Student: The target is the actinomycete NADH-FMN oxidoreductase RutF, of the flavin reductase (DIM6/NTAB) family. The site mixes greasy side chains on strands and loops with polar backbone groups and a few charges. How does a 64-residue minibinder cover such a surface without stranding polar atoms away from water?

The target sequence is: MARVCTPVCVATTLDRGRPHGTTVSAFTSLSMSPPMVLMALDRGSDLLALIRRTGRLGLNILAGGQSDLALCFARKGADKFADAEWSAESGAARLAGAAAWVGCAVSDLIDGGDHVIVLGTVLRAEAADAAPLTYHARTFGTHCPNADCLNAACACSRGV

The starting binder is: PTESEALAEIMYRFYGFREKDFIMPEERRWRILREVFGEEDAEKLSKLSPQAQSAIAALGLQRQ

Tutor: We can compare variants, each built on the current lead, the best design up to that point. All structures and binding effects here are computed, not measured in a laboratory.

Student: What does R13K do in the binder's first helix?

Tutor: It scores about level with the start, which remains the current lead. Arginine and lysine both hydrogen-bond to the backbone of target A128, so either long, positive donor seems adequate.

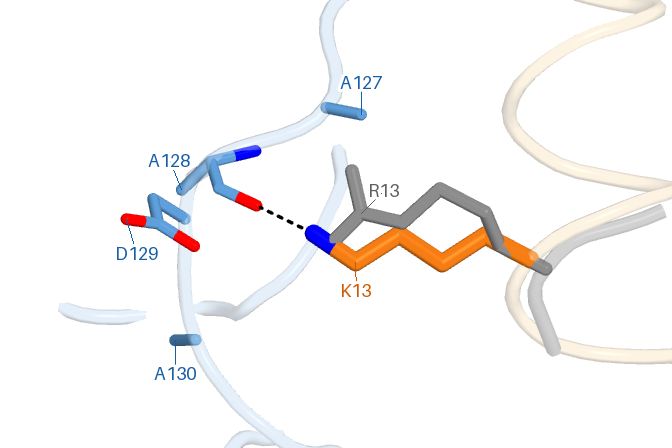
Binder change R13K near target A127, A128 and D129, with the old side chain gray, the new one orange and target residues blue. Only one of the repeated predictions is pictured each time, with dashes for its possible hydrogen bonds; the discussion ignores those that don't recur across predictions.

Student: And I10Q, in the same helix?

Tutor: Predicted binding is weaker, so I10 stays. Isoleucine rests against target A100, while the glutamine variant cannot be placed reliably. A polar amide may suit that nonpolar contact poorly, but there is no dependable structure to confirm it.

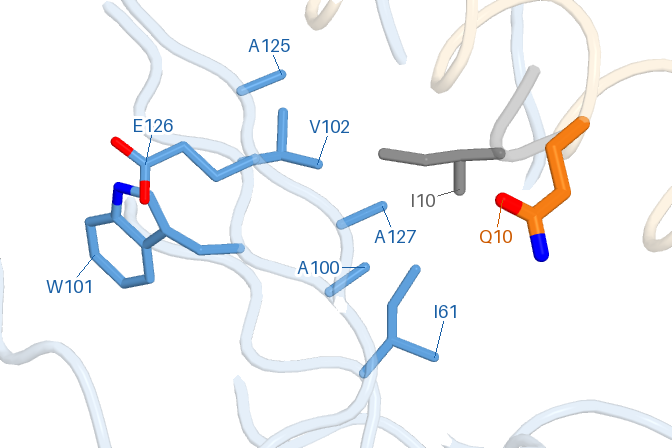
Binder change I10Q with target I61, A100, V102 and A125.

Student: How about L7M, one turn earlier?

Tutor: Predicted binding is essentially unchanged, and leucine is kept. It touches target M32, P35 and V37, whereas methionine touches V37, V102, V122 and A125. Binder R63 also gains a salt bridge to target D42. One set of hydrophobic contacts apparently substitutes for another.

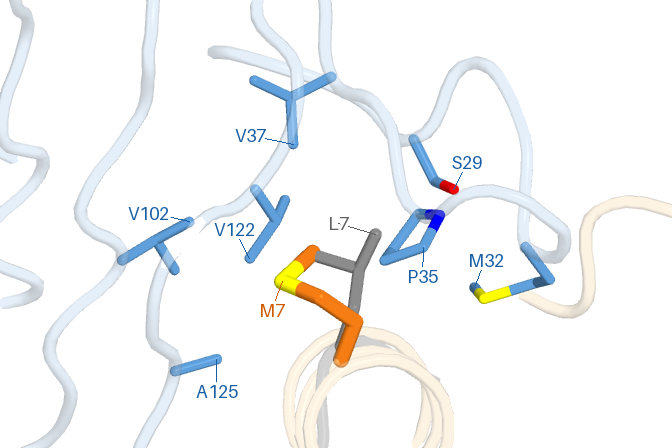
Binder change L7M among target M32, P35, V37, V102 and V122.

Student: What happens with A58R in the fourth helix?

Tutor: It scores above the start and becomes the current lead. Neither alanine nor arginine holds a consistent target contact in this comparison, so the contacts leave the gain unexplained.

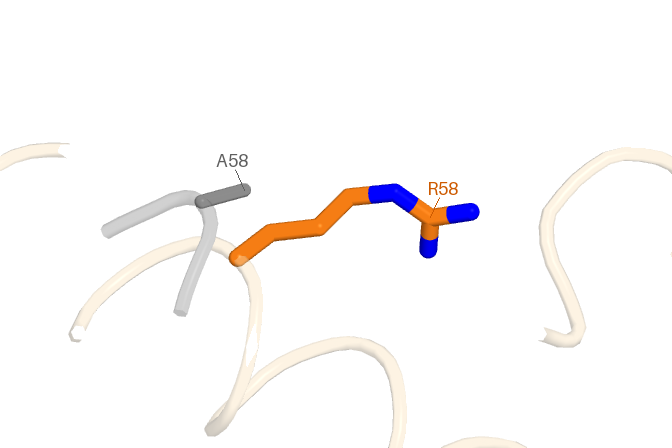
Binder change A58R, with no target residue near enough to be drawn.

Student: What about E19D, in the loop after the first helix?

Tutor: It scores about the same and is not adopted. Glutamate lies against target M32, and the shorter aspartate keeps the charge without any lasting contact. That touch seems to contribute little.

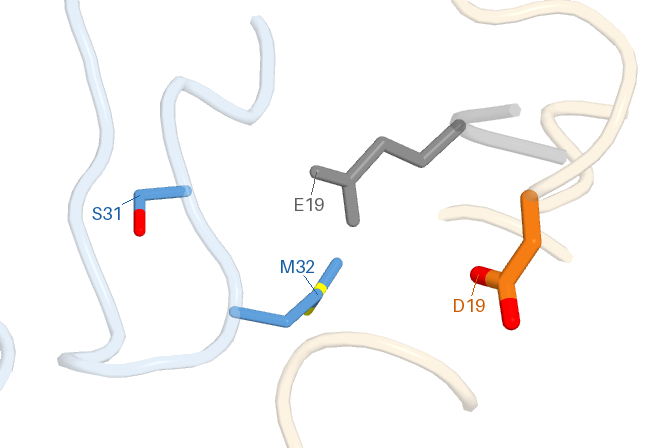
Binder change E19D beside target S31 and M32.

Student: And F17Y in that loop?

Tutor: Predicted binding hardly moves, so the current lead stands. Phenylalanine sits against target S29, while tyrosine only grazes target T28. A salt bridge appears between binder R63 and target D42, but the added hydroxyl brings no evident benefit.

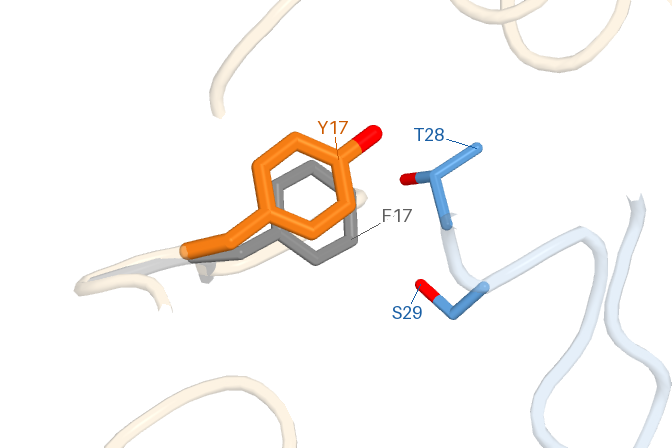
Binder change F17Y near target T28 and S29.

Student: How does D41Q in the third helix fare?

Tutor: It is predicted to boost binding and is carried forward. Aspartate puts a negative charge near target D111, itself negative. Neutral glutamine hydrogen-bonds to that residue's backbone, plausibly replacing repulsion with attraction. Elsewhere, binder F22 meets target M32, binder R58 hydrogen-bonds to target T28, and binder Q62 bonds to the backbone of target F27.

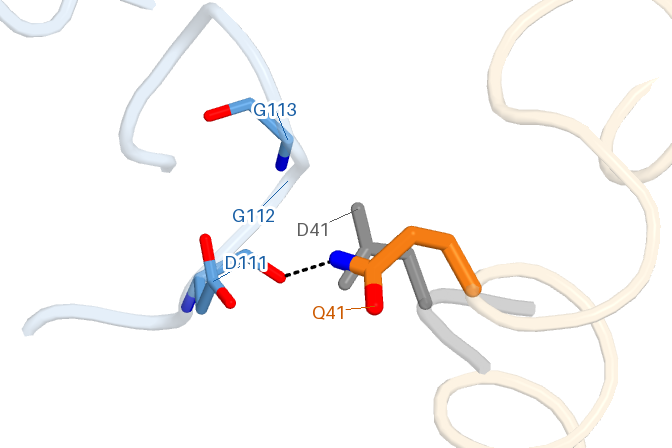
Binder change D41Q near target D111, G112 and G113, with the old binder laid onto the new pose.

Student: Suppose R58V and R63E come together in the fourth helix?

Tutor: That variant scores far below the current lead. Binder R58 hydrogen-bonds to target T28 and the S29 backbone, and valine keeps neither bond. Binder R63 lies against target H115 and hydrogen-bonds to it, while glutamate bonds to target S25 instead. Binder F22, A55 and L59 also lose packing contacts. Either change could be responsible, and neither is kept.

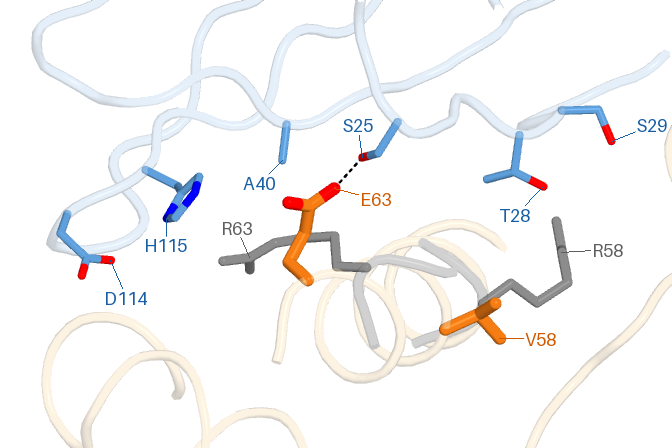
Binder changes R58V and R63E with target S25, T28, S29 and H115.

Student: What does L45Y do in the third helix?

Tutor: Predicted binding is stronger, making this the current lead. Leucine only brushes target I110, D111 and I117. Tyrosine is longer and carries a hydroxyl, and its hydrogen bond to the target D111 backbone probably helps. Nearby packing shifts too: binder L59 gains contact with target I117 as binder F37 loses it, and binder F17 meets target S29.

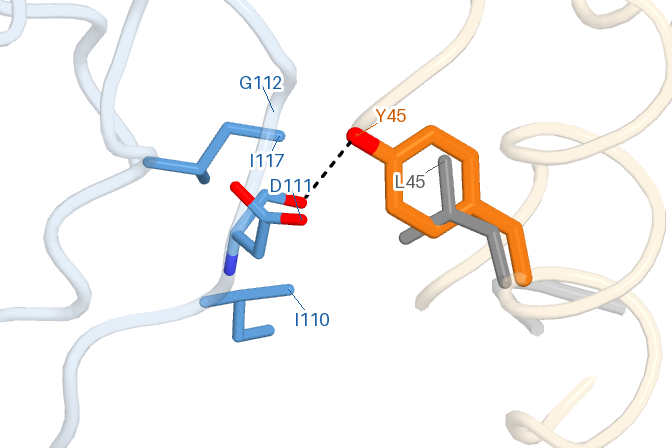
Binder change L45Y beside target I110, D111, G112 and I117.

Student: And S4Y, near the beginning of the first helix?

Tutor: It is predicted to diminish binding, so serine stays. Serine hydrogen-bonds to the backbone of target M32, whereas tyrosine simply leans on that residue. Binder E3 and Y45 also lose their bonds to the target backbone. New packing appears elsewhere, but apparently does not repay those losses.

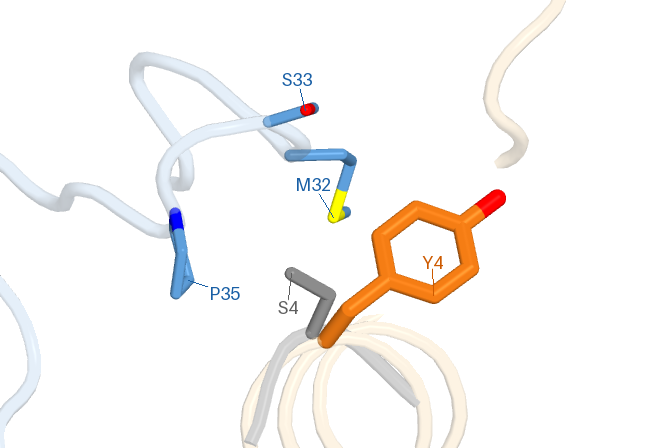
Binder change S4Y near target M32, S33 and P35.

Student: What about R58H with L61K, both in the fourth helix?

Tutor: The pair scores below the current lead and is set aside. Histidine loses arginine's hydrogen bonds to target T28 and S29, and binder F22 comes off target S31 and M32. Binder position 61 has no persistent target contact with either side chain. That points toward R58H, though the pair cannot isolate it.

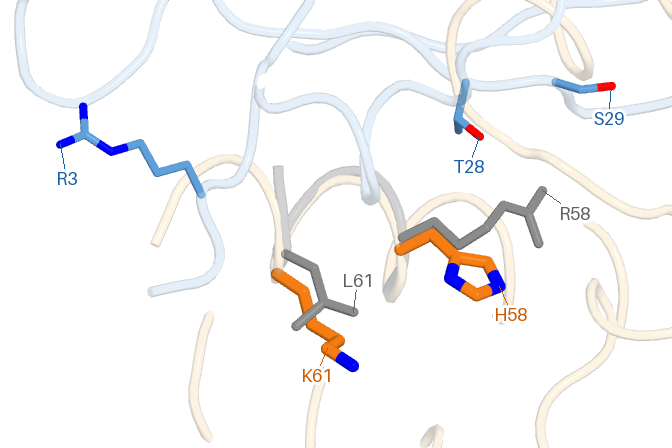
Binder changes R58H and L61K with target R3, T28 and S29.

Student: How does L7P in the first helix turn out?

Tutor: Predicted binding is far weaker, and leucine is retained. It nestles against target M32, P35 and V37, while the proline variant has no trustworthy bound arrangement. Proline lacks the backbone NH that a helix uses for hydrogen bonding. Since methionine is tolerated here, helix distortion and lost hydrophobic reach are reasonable suspects.

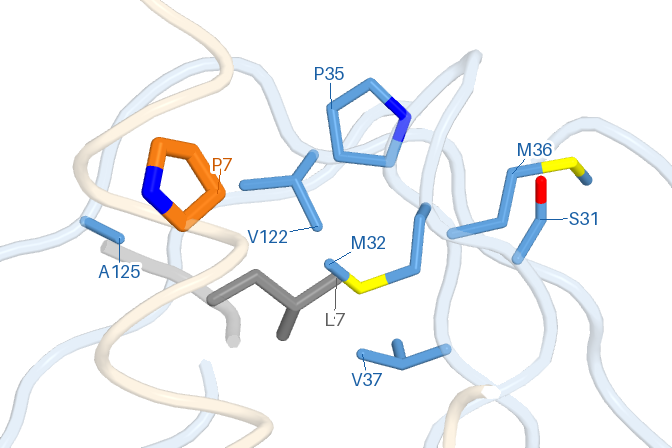
Binder change L7P among target M32, P35, V37 and V122.

Student: And L48G, in the loop before the fourth helix?

Tutor: It scores far below the current lead and is dropped. Leucine makes only glancing contact with target I110, and the glycine variant's placement is uncertain. So small a contact hardly explains the loss. Glycine may loosen the loop or remove support within the binder.

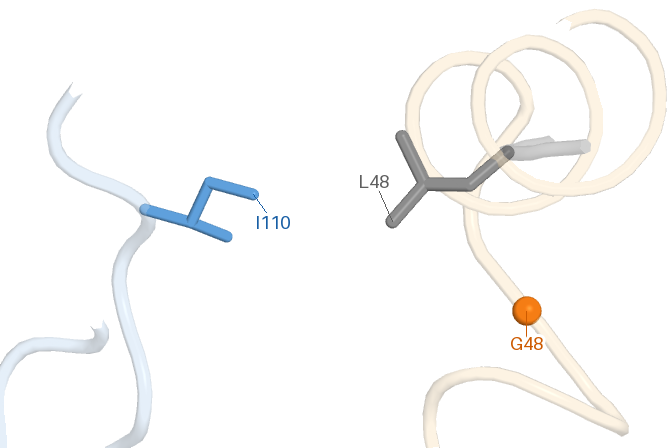
Binder change L48G near target I110, with the variant laid onto the earlier design's pose.

Student: What does R58N do on its own?

Tutor: It is predicted to diminish binding sharply, so arginine stays. Asparagine just skims target T28, without arginine's hydrogen bonds to T28 and the S29 backbone. Binder L59 and R63 also lose packing against target I117 and H115, respectively. Asparagine can donate hydrogen bonds but is probably too short. A need for reach would also fit the alanine, valine and histidine variants.

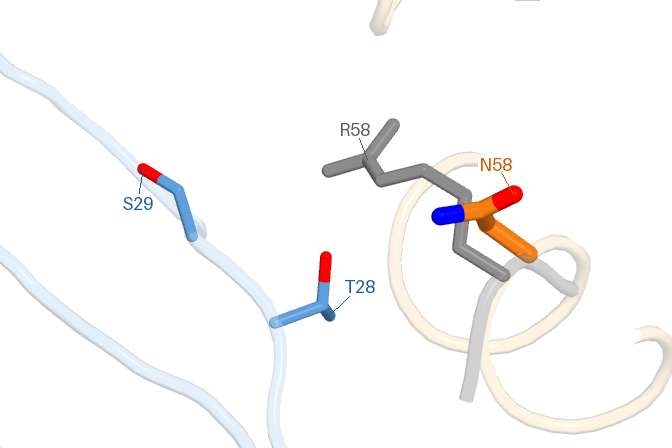
Binder change R58N beside target T28 and S29.

Student: And R63M, at the end of that helix?

Tutor: This scores far above the current lead and replaces it. Arginine touches target A26 and H115 and hydrogen-bonds to H115. Methionine gives up that bond and settles against target A40 and H115. A flexible, uncharged chain may fit there at a lower cost of shedding water. Binder M11 and F37 gain contacts as well, while binder Y15 and F17 lose some.

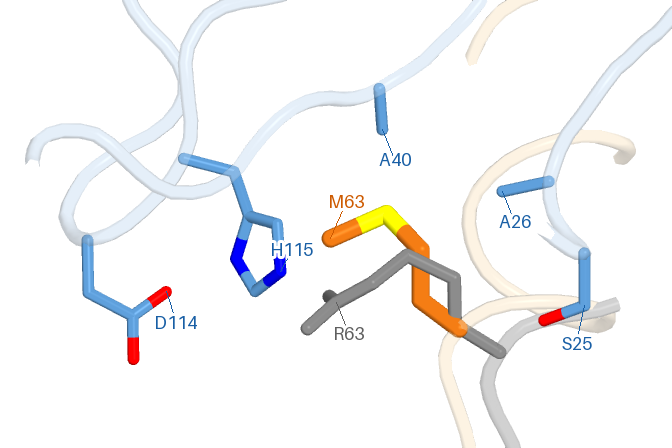
Binder change R63M with target A26, A40 and H115.

Student: What comes of Q41K in the third helix?

Tutor: Predicted binding is about equal, so glutamine remains. Lysine trades the backbone hydrogen bond for a salt bridge with target D111 and lies along D111, G112 and G113. Binder I10 meanwhile loses contact with target A125 and E126. With neutral and positive residues tied, avoiding a negative charge may be what matters most here.

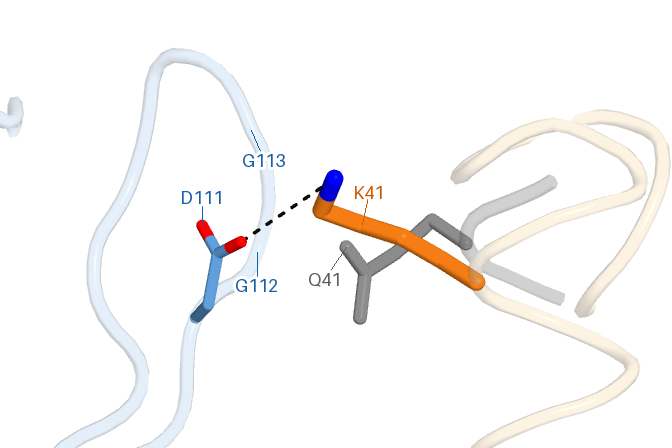
Binder change Q41K beside target D111, G112 and G113.

Student: How about L59R in the fourth helix?

Tutor: Predicted binding is much weaker, and the change is not kept. Leucine fills a largely nonpolar patch including target A26, F27, L38, M39, A40 and I117. Arginine keeps only part of that packing, although it hydrogen-bonds to target S25 and the A26 backbone. Binder Q62 also loses its bond to target F27. The new bonds probably cannot offset a poorer fit and a charge in greasy surroundings.

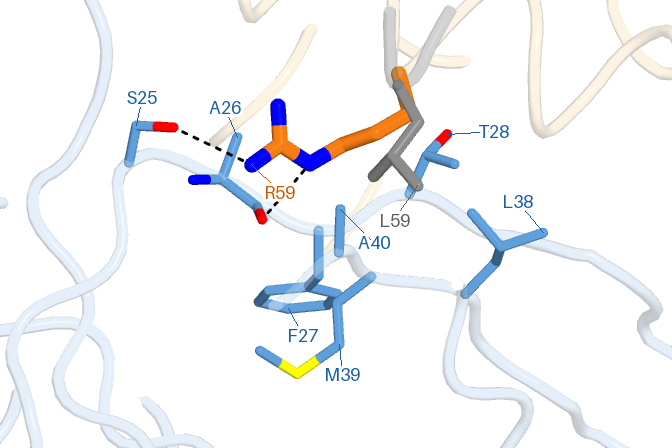
Binder change L59R among target S25, A26, F27, L38, M39 and A40.

Student: What about F17L in the first loop together with A52L in the fourth helix?

Tutor: Together they are predicted to boost binding, and both are carried forward. At binder position 52, alanine scarcely reaches target L30, while leucine presses against L30 and I110. At binder position 17, phenylalanine's contact with target M32 gives way to light touches on T28 and S29. The added hydrophobic packing at 52 is the likelier explanation, but no variant separates the two changes.

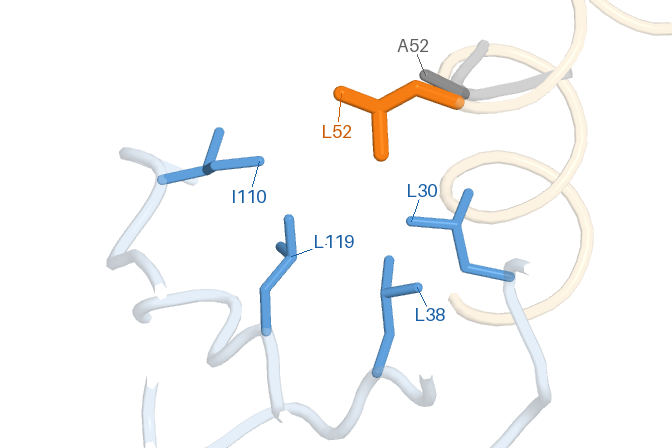
Binder change A52L with target L30, L38, I110 and L119.

Student: Which design is best overall?

Tutor: That last variant, which scores far above the start. It carries F17L, D41Q, L45Y, A52L, A58R and R63M, and its interface is predicted with confidence.

Its sequence is: PTESEALAEIMYRFYGLREKDFIMPEERRWRILREVFGEEQAEKYSKLSPQLQSAIARLGLQMQ

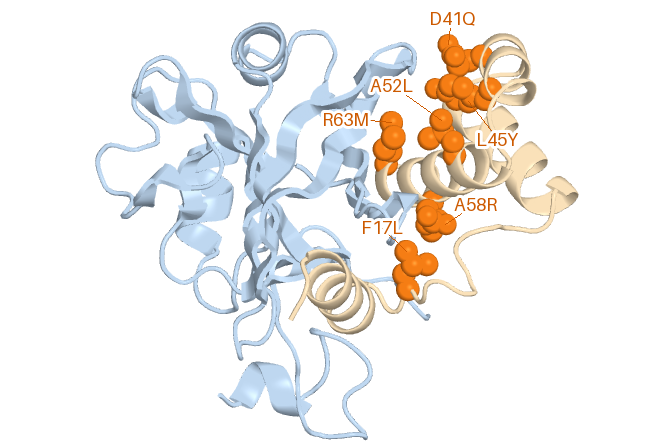
The whole final complex, with the target pale blue, the binder pale orange and side chains that differ from the start as orange spheres.

Student: So what does this target want from a binder?

Tutor: The predictions favor hydrophobic packing from the first and fourth helices. In the first, binder L7 covers target M32, P35 and V37, and methionine does about as well. Binder I10 sits on target A100. Binder M11, F14 and Y15 extend that face, though no variant probes them. In the fourth, the favored residues are leucine at 59 against target F27 and L38, methionine at 63 against target A40 and H115, and possibly leucine at 52 against target L30 and I110.

Around that packing, the predictions favor side chains that can hydrogen-bond to the target's backbone: a small serine at binder position 4 for target M32, a long arginine at 58 for target S29 and the T28 side chain, and glutamine at 41 and tyrosine at 45 for target D111. Lysine is a comparable option at binder positions 13 and 41.

They disfavor a negative charge at binder position 41, glutamine at 10, arginine at 59, tyrosine at 4 and shorter side chains at 58. Proline at 7 and glycine at 48 also fare badly, perhaps because the binder must hold its own shape to present these contacts.